# A nanobody against a MerR-type regulator domain: replacement notes

The target was the HTH-type, MerR-type transcription regulator domain-containing protein from *Desulfonema limicola*; MerR-type regulators are DNA-binding proteins that control transcription. The binder was a nanobody of 113 residues. Everything below, structures and outcomes alike, was computed by a model that judges interfaces; nothing was measured at the bench.

Target sequence: MKKNDYGIGEVTHLTGVTIKQLRYWEEKNLIPKPERIVCGERAYRRYDEELLKLISTMKKLIDEGMTVSGASKKAQEIITDEEIKNMEVKNDA

Starting nanobody sequence: EVQLVESGGGVVQPGGSLRLSCVASRITSYLFSIAWYRQTPGNQRDWLATIMQFGSARYADSVKGRFTVSRDNAKNTVYLQMNSLRPEDTALYYCRDILRDYWGQGTLVTVSS

Modelled complex:
Amino acid sequence: MKKNDYGIGEVTHLTGVTIKQLRYWEEKNLIPKPERIVCGERAYRRYDEELLKLISTMKKLIDEGMTVSGASKKAQEIITDEEIKNMEVKNDA
Amino acid sequence: EVQLVESGGGVVQPGGSLRLSCVASRITSYLFSIAWYRQTPGNQRDWLATIMQFGSARYADSVKGRFTVSRDNAKNTVYLQMNSLRPEDTALYYCRDILRDYWGQGTLVTVSS
Repeated sequence: MKKNDYGIGEVTHLTGVTIKQLRYWEEKNLIPKPERIVCGERAYRRYDEELLKLISTMKKLIDEGMTVSGASKKAQEIITDEEIKNMEVKNDA
Repeated sequence: EVQLVESGGGVVQPGGSLRLSCVASRITSYLFSIAWYRQTPGNQRDWLATIMQFGSARYADSVKGRFTVSRDNAKNTVYLQMNSLRPEDTALYYCRDILRDYWGQGTLVTVSS
């Protein structure tokens, strides 16, 4: 159970990425698939903080003129490099 | 729902080689940025190497030149090739999907004479 997750409407509000774009990015494996939570007879997409960060980063890169696939590649590199850097900083305490 | 499974661990002599594999438990799942870690008892997991969806790779200084990460997208598999193994490489090895923070259960590598 994740405490900080978002519905698709919240993601569109926070990032400016449309519902159609989010579904397309998921379908084309440009972002990981969000979790599905069943509520009654419906399944709702739940986006965690990590996925929101990826989506936000892609949006910024697209706004700067990158293609969607180029933005996916670059956003993944940025996030991965940050994760590696953060681990190294912890070790230098 | 999506699980990662490591395999290929075992016992090897110093100077030997092993190739570890990381797969998603569901054939239709994509592997995005996959990182390898290792852990000895009582210690934090140490990052070793990462390969990204489109093939870019990063390595920790401690394994650069000895370990190579690669992927085969047709098999939806990520590999860690470990060469010139040393006793200090003995550990439980994990793969992790960095973008989703999914982990496998680990595969044991023992380097012993």

Both chains are numbered sequentially as shown, not by an antibody scheme.

The site posed a mixed chemical problem. One part was a loop, N29 to K33, offering an asparagine, two greasy residues and a proline. Beside it ran helices carrying polar side chains (Q76, T80), acids (D81, E83) and greasy patches (I79, I84, M87). A binder had to bury its greasy side chains without stranding them beside charge, and to answer the acids without crowding the surface. The starting design served as the first template.

## 1. Y30F

Y30 sat in CDR1 and packed against target N29. The replacement kept the aromatic ring and removed the hydroxyl.

What Y30F did, basically, was leave predicted binding as it was. F30 had no lasting target contact, while F32 and F54 shifted to touch L54 and S72. The likely reading is that the ring's contact with N29 contributed little. The template stayed unchanged.

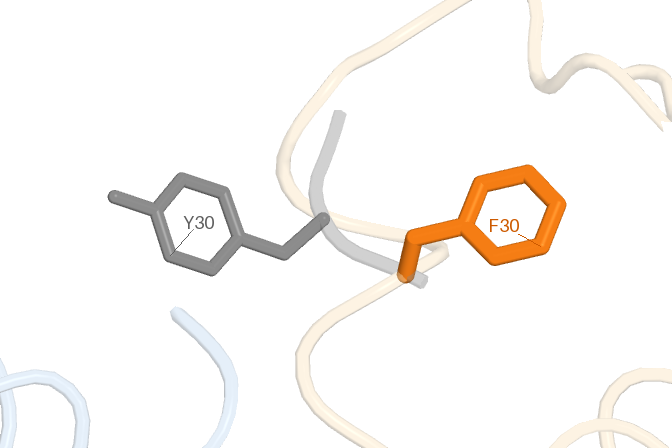
Y30F, with the old side chain in gray and the new one in orange, the old binder laid onto the new pose; no target residue is close enough to be drawn. Only one of the repeated predictions is pictured each time, with dashes for its possible hydrogen bonds; the description keeps to bonds found in a majority of the models.

## 2. L99P

L99, in CDR3, packed on target P32, Q76 and I79, linking the loop to the helix. The replacement put a rigid proline there.

Re: L99P on this binder, the prediction was much looser binding. P99 still touched P32 but no longer reached Q76 or I79. Proline's smaller, stiffer side chain probably could not fill the space leucine had filled. The template stayed unchanged.

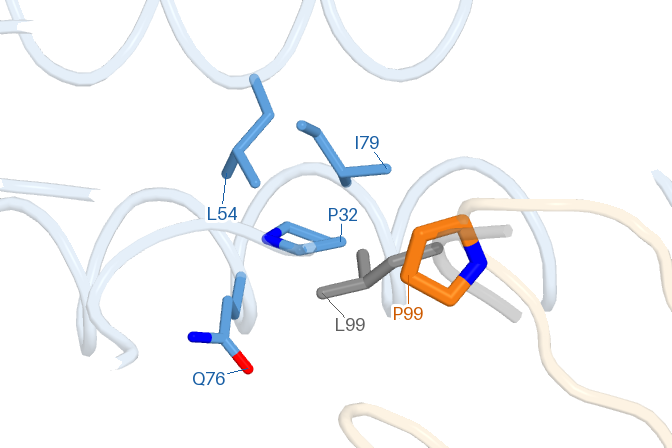
L99P, with target residues P32, L54, Q76 and I79.

## 3. F32L

F32, in CDR1, packed on target N29, I31 and P32. Leucine is also greasy, but smaller and without a ring.

According to the prediction, the F32L variant bound the target far worse than the template. L32 kept I31 and P32 and lost N29. The flat aromatic face was probably what leucine could not replace. F32 stayed in the template.

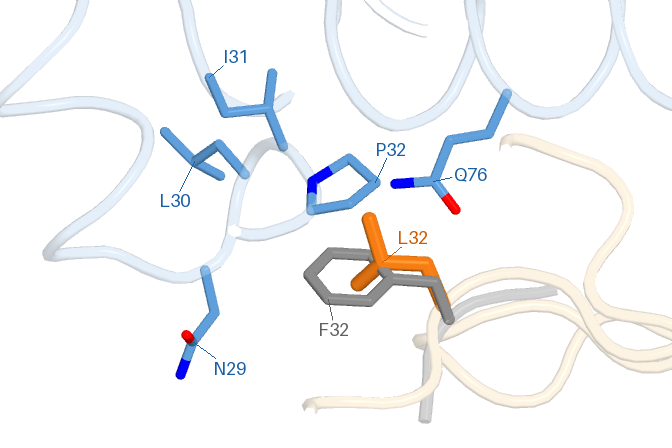
F32L, with target residues N29, L30, I31, P32 and Q76.

## 4. F32W + M52P + F54W

This variant enlarged two aromatic side chains, F32 in CDR1 and F54 in CDR2, and turned M52, also in CDR2, into proline. In the template F32 packed on N29, I31 and P32, F54 on K73, and M52 on E77 and T80.

What the trio did, basically, was reduce predicted binding. W32 added L30 and Q76 to its contacts and W54 added Q76, yet P52 touched nothing steadily and Q53 lost its hydrogen bond to the backbone of N29. The extra aromatic surface evidently did not make up for the losses, but the variant cannot say which replacement was to blame. None was carried forward.

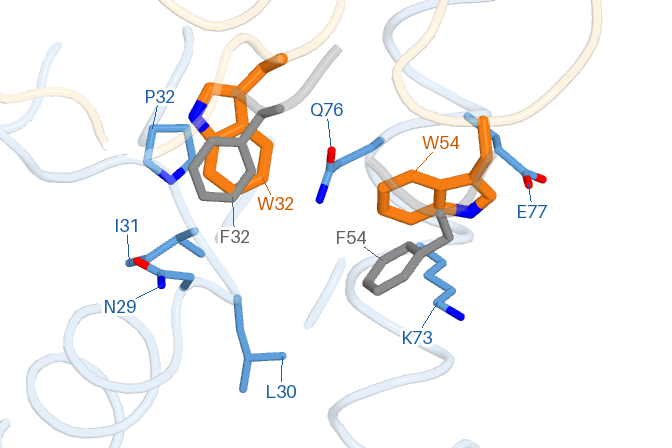
F32W and F54W, with target residues N29, L30, I31, P32, K73, Q76 and E77.

## 5. I98T

I98, in CDR3, packed on target T80 and E83, a greasy side chain beside a polar one and an acid. Threonine is similar in size but carries a hydroxyl.

Re: I98T on this binder, the prediction was tighter binding. The contacts did not obviously explain it: T98 only grazed E83, and S33 lost its hydrogen bond to T80. A plausible reason is that a polar side chain sits more comfortably than isoleucine beside an acid. I98T entered the template.

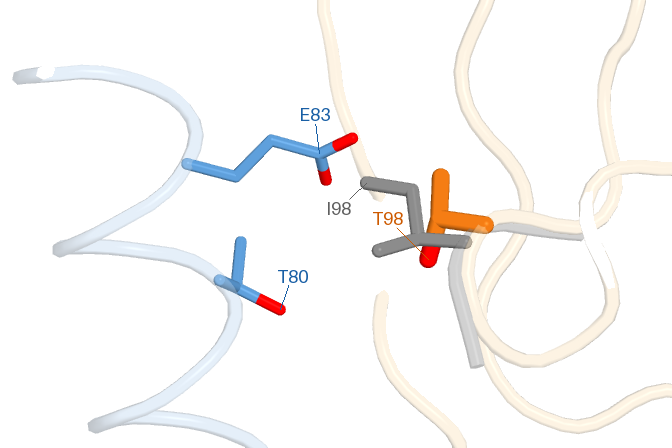
I98T, with target residues T80 and E83.

## 6. S33N

S33, in CDR1, now made only a faint contact with target T80. Asparagine is longer and still polar.

According to the prediction, the S33N variant bound the target no differently from the template. N33 did form a hydrogen bond to T80, but a single polar contact at this spot may be worth little by itself. The template kept S33.

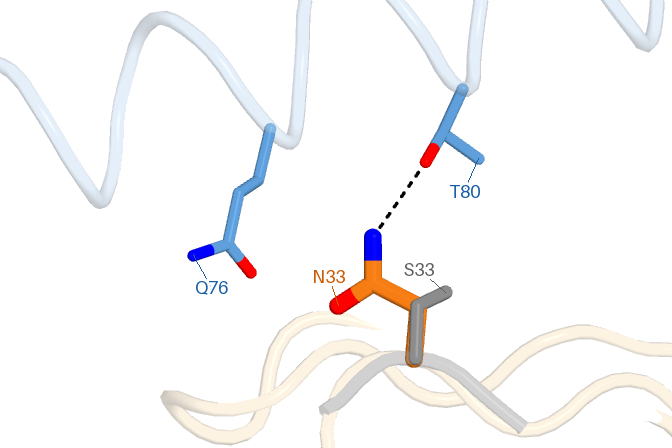
S33N, with target residues Q76 and T80.

## 7. M52L + F54G + D101N

Two CDR2 residues and one in CDR3 changed together. M52 packed on target E77 and T80, F54 packed on S72 and K73, and D101 had no steady partner.

What this trio did, basically, was leave predicted binding as it was. L52 kept both of its predecessor's contacts, G54 had none, and N101 came only marginally near K3. S56 also lost a hydrogen bond to E77. Leucine was probably a fair greasy stand-in for methionine, but gains and losses among the other two could have cancelled. The template was not altered.

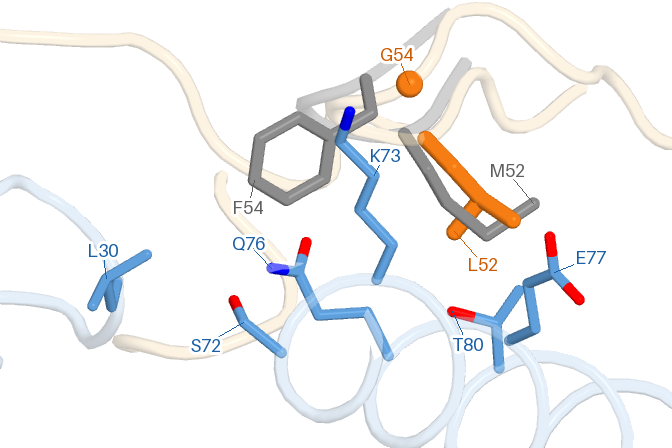
M52L and F54G, with target residues L30, S72, K73, Q76, E77 and T80.

## 8. Y30L

Position 30 in CDR1 was revisited, with Y30 still resting on target N29. Leucine gives up the ring and the hydroxyl together.

Re: Y30L on this binder, the prediction was binding just like the template's. L30 packed on N29 as the tyrosine had. Together with Y30F, this suggests that neither the ring nor the hydroxyl mattered much here. The template kept Y30.

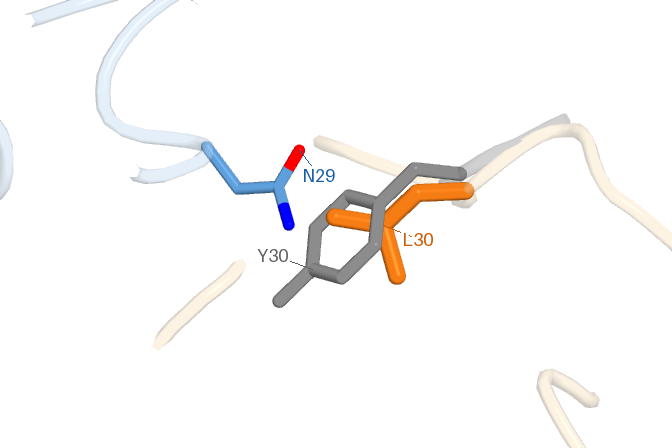
Y30L, with target residue N29.

## 9. T50H + R96Y + R100L

T50, in CDR2, packed on target T80. In CDR3, R96 held a salt bridge with E83 and R100 packed on P32.

According to the prediction, this variant bound the target far worse than the template. H50 touched T80 and I84, L100 kept P32, and Y96 hydrogen-bonded to E83 while packing on it and on M87. Two positive charges had gone from a surface rich in acids, which is a likely contributor, though the three replacements cannot be separated. The template stayed as it was.

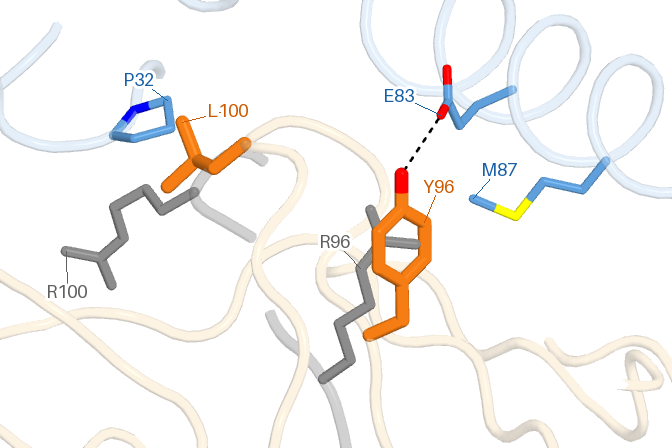
R100L and R96Y, with target residues P32, E83 and M87.

## 10. Y30L + S33N + A57T

Two CDR1 replacements already seen singly were joined by A57T in CDR2. Y30 packed on target N29, S33 barely met T80, and A57 touched nothing.

What the combination did, basically, was boost predicted binding. L30 kept N29, N33 gained a hydrogen bond to T80, and T57 still made no target contact. Y30L and S33N had each been neutral alone, and A57T was never tried alone, so the gain could come from A57T or from the combination; the contacts do not decide it. All three entered the template.

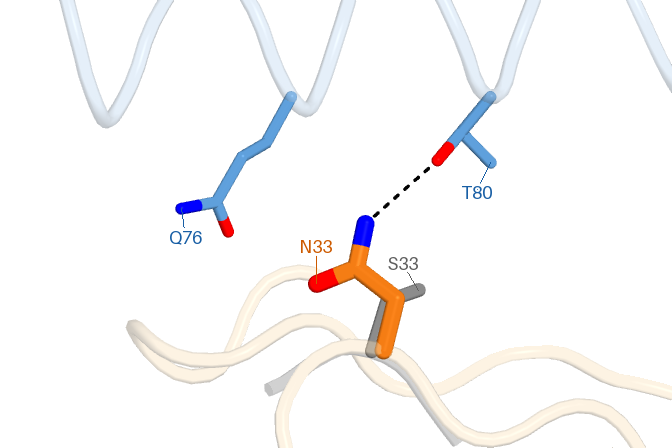
S33N, with target residues Q76 and T80.

## 11. M52L

M52, in CDR2, packed on target E77 and T80. This variant isolated one replacement from the earlier trio.

Re: M52L on this binder, the prediction was binding on a par with the template's. L52 held E77 and T80 and added Q76, while S56 lost its hydrogen bond to E77. The two side chains are both greasy and similar in size, which probably explains the even result. M52 stayed.

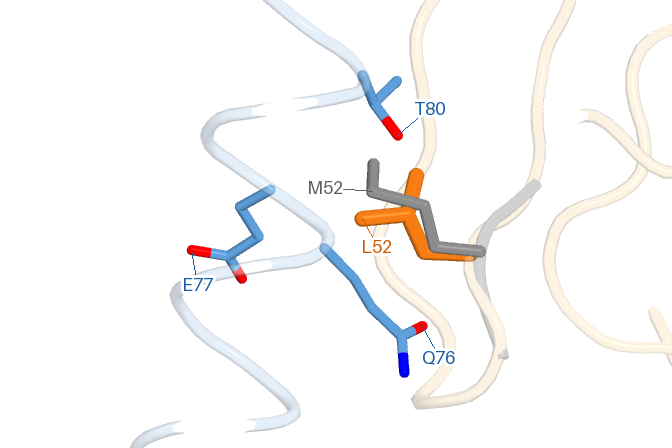
M52L, with target residues Q76, E77 and T80.

## 12. R58Y

R58, in CDR2, formed a salt bridge with target D81 and packed on I84. Tyrosine swaps the charge for an aromatic ring.

According to the prediction, the R58Y variant bound the target far worse than the template. Y58 packed on T80 and I84, while T50 lost its contact with T80. The missing charge and the added ring were both suspects, and this variant alone could not choose between them. R58 stayed.

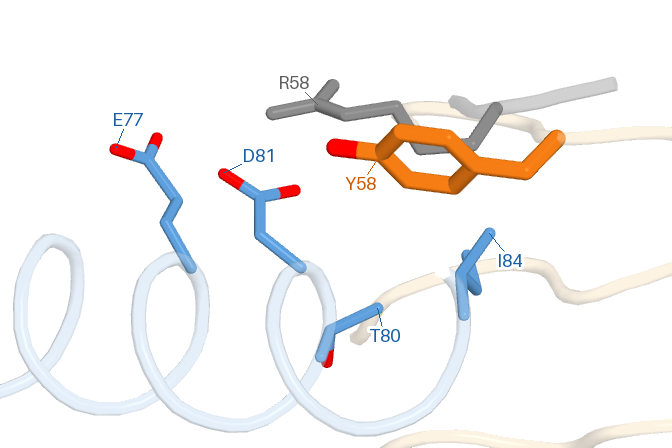
R58Y, with target residues E77, T80, D81 and I84.

## 13. R58G

The same R58, with its salt bridge to target D81 and its contact with I84, was now cut back to glycine, which has no side chain.

What R58G did, basically, was boost predicted binding. G58 touched nothing steadily, but Q44 now packed on N91, the backbone of R45 hydrogen-bonded to N91, and R96 added a hydrogen bond to the backbone of E83. Since both variants lost the salt bridge, its loss cannot by itself explain the tyrosine result; the ring's bulk is the likelier problem. R58G entered the template.

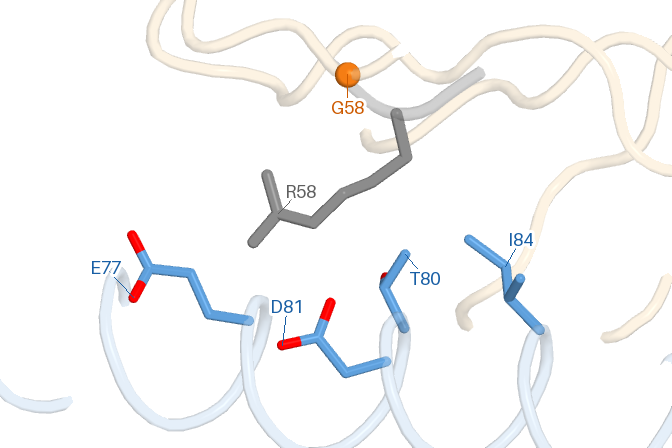
R58G, with target residues E77, T80, D81 and I84.

## 14. Q53H

Q53, in CDR2, made hydrogen bonds to target Q76 and to the backbone of N29, tying loop to helix. Histidine is polar too, but its ring is a different shape.

Re: Q53H on this binder, the prediction was much looser binding. The model did not settle on a trustworthy arrangement, so no new contacts can be read. Histidine possibly could not satisfy both partners at once. Q53 stayed.

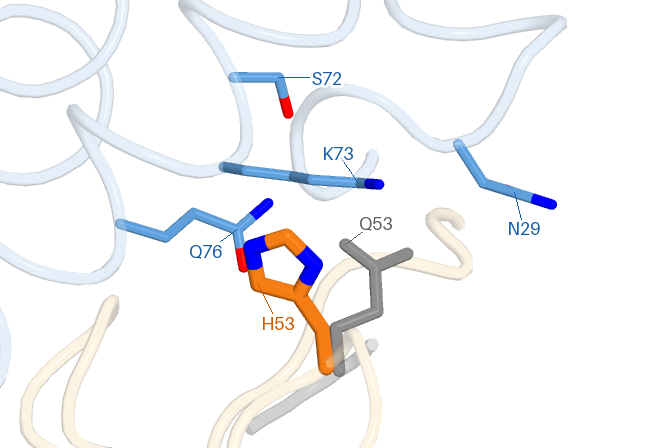
Q53H, the variant laid onto the earlier design's pose, with target residues N29, S72, K73 and Q76.

## 15. T98G

T98, in CDR3, by now both packed on target T80 and hydrogen-bonded to it. Glycine removes the side chain altogether.

According to the prediction, the T98G variant bound the target far worse than the template. The backbone of G98 still hydrogen-bonded to T80, but the packing was gone, and R100 lost its contact with P32. The threonine side chain itself probably mattered. T98 stayed.

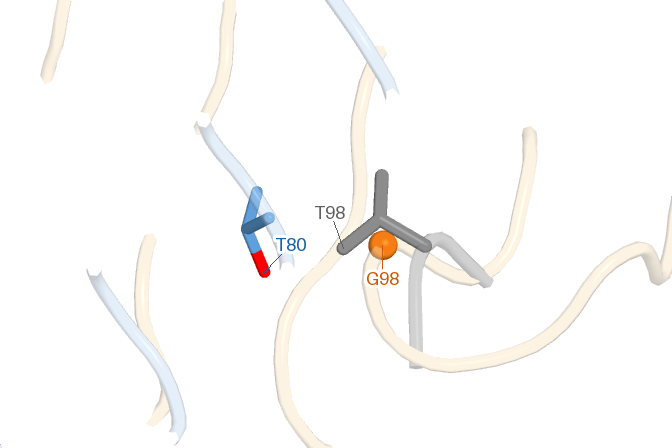
T98G, with target residue T80.

## 16. R96W + T98H + R100K

Three CDR3 residues changed. R96 paired with target E83 through a salt bridge and a hydrogen bond to its backbone, T98 engaged T80, and R100 packed on P32 and formed a salt bridge with D48.

What this trio did, basically, was cut predicted binding sharply. The modelled placement was too uncertain for contacts to be read. R100K kept a positive charge, whereas R96W removed one facing E83, a plausible cost that this variant cannot isolate. The template was retained.

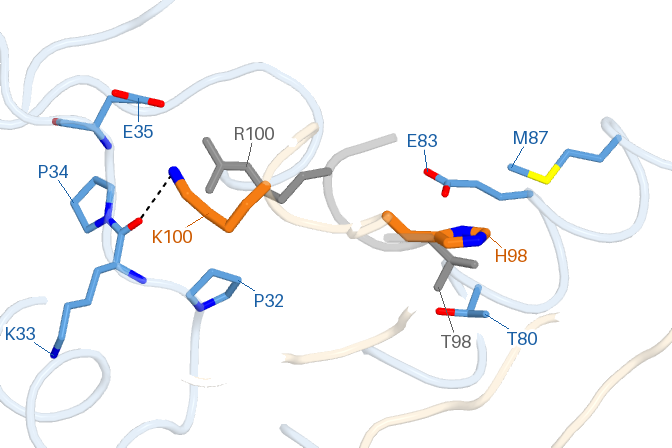
R100K and T98H, with target residues P32, K33, P34, E35, T80, E83 and M87.

## 17. F32W + N33L + T98I

F32 packed on target N29, I31 and P32, while N33 and T98 both hydrogen-bonded to T80. The variant enlarged the aromatic residue in CDR1 and made the other two positions greasy.

Re: this trio on this binder, the prediction was far looser binding. Again no dependable pose emerged. Neither leucine nor isoleucine can hydrogen-bond through its side chain, so T80 probably lost polar partners, though the share of each replacement is unknown. None was kept.

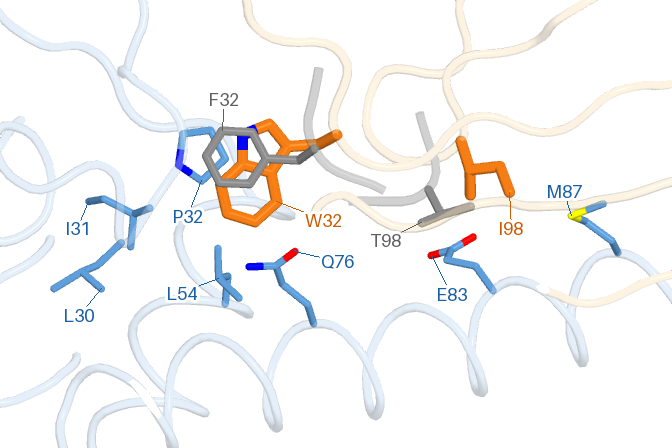
F32W and T98I, with target residues L30, I31, P32, L54, Q76, E83 and M87.

## 18. F32M

F32 was replaced alone once more, its ring still lying on target N29, I31 and P32. Methionine is greasy, long and flexible.

According to the prediction, the F32M variant bound the target far worse than the template. The binder took up a different pose, with M32 against E35. As with leucine, the missing aromatic ring is the likeliest reason. F32 stayed.

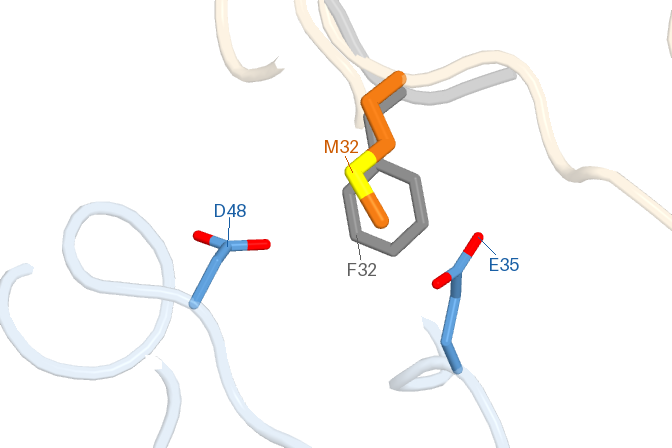
F32M, the old binder laid onto the new pose, with target residues E35 and D48.

## 19. L30R

L30, in CDR1, packed on target N29. Arginine brought length and a positive charge.

What L30R did, basically, was reduce predicted binding by a large margin. The pose changed here too, and R30 lay against E35. Attraction between the arginine and that acid may have favored the shift. L30 stayed.

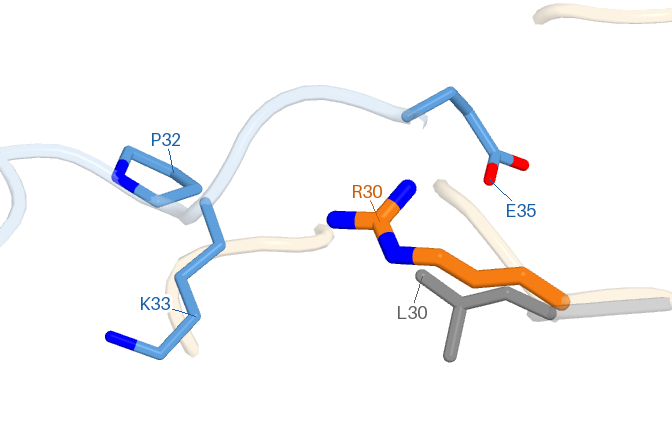
L30R, the old binder laid onto the new pose, with target residues P32, K33 and E35.

## The final template

The best design overall was the template left by R58G. It carried Y30L, S33N, A57T, R58G and I98T, and was predicted to bind far better than the starting nanobody, in a pose the model held with confidence.

Final nanobody sequence: EVQLVESGGGVVQPGGSLRLSCVASRITSLLFNIAWYRQTPGNQRDWLATIMQFGSTGYADSVKGRFTVSRDNAKNTVYLQMNSLRPEDTALYYCRDTLRDYWGQGTLVTVSS

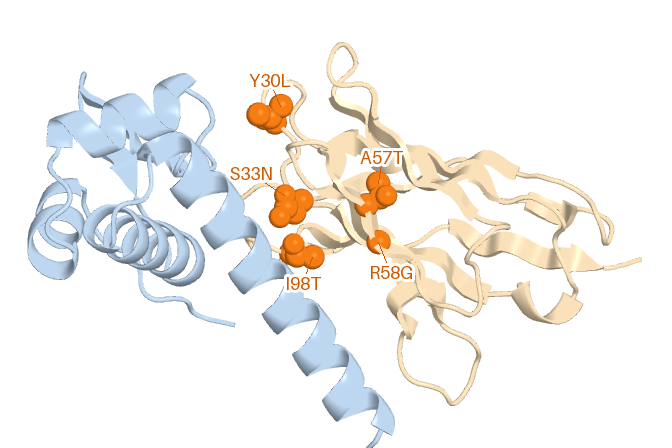
The whole final complex, target in pale blue and binder in pale orange, with the side chains that differ from the start as orange spheres.

## What this target wants from a binder

The predictions favor an aromatic residue at binder position 32, lying on target N29, I31 and P32. Phenylalanine was the best tried; leucine and methionine failed badly alone, and tryptophan appeared only in losing combinations. Position 99 wants leucine's greasy bulk against Q76 and I79, not proline. Position 53 wants glutamine, which reaches both Q76 and the backbone of N29.

Facing T80, position 98 favors a small side chain with a hydroxyl: threonine surpassed isoleucine, and glycine was much worse. Asparagine suits position 33, though its benefit showed only in company. Position 52 accepts methionine or leucine equally.

Position 58 favors glycine over arginine and disfavors tyrosine, so a salt bridge to D81 is not essential. Position 30 is tolerant of tyrosine, phenylalanine or leucine, but not arginine. Arginines at 96 and 100, facing E83 and D48, look worth keeping, though they were only ever changed alongside other residues.

In short, the predictions favor a ring on the loop, modest polar side chains at T80, and positive charge where an acid is already paired. They warn against bulk at 58 and against new charge at 30.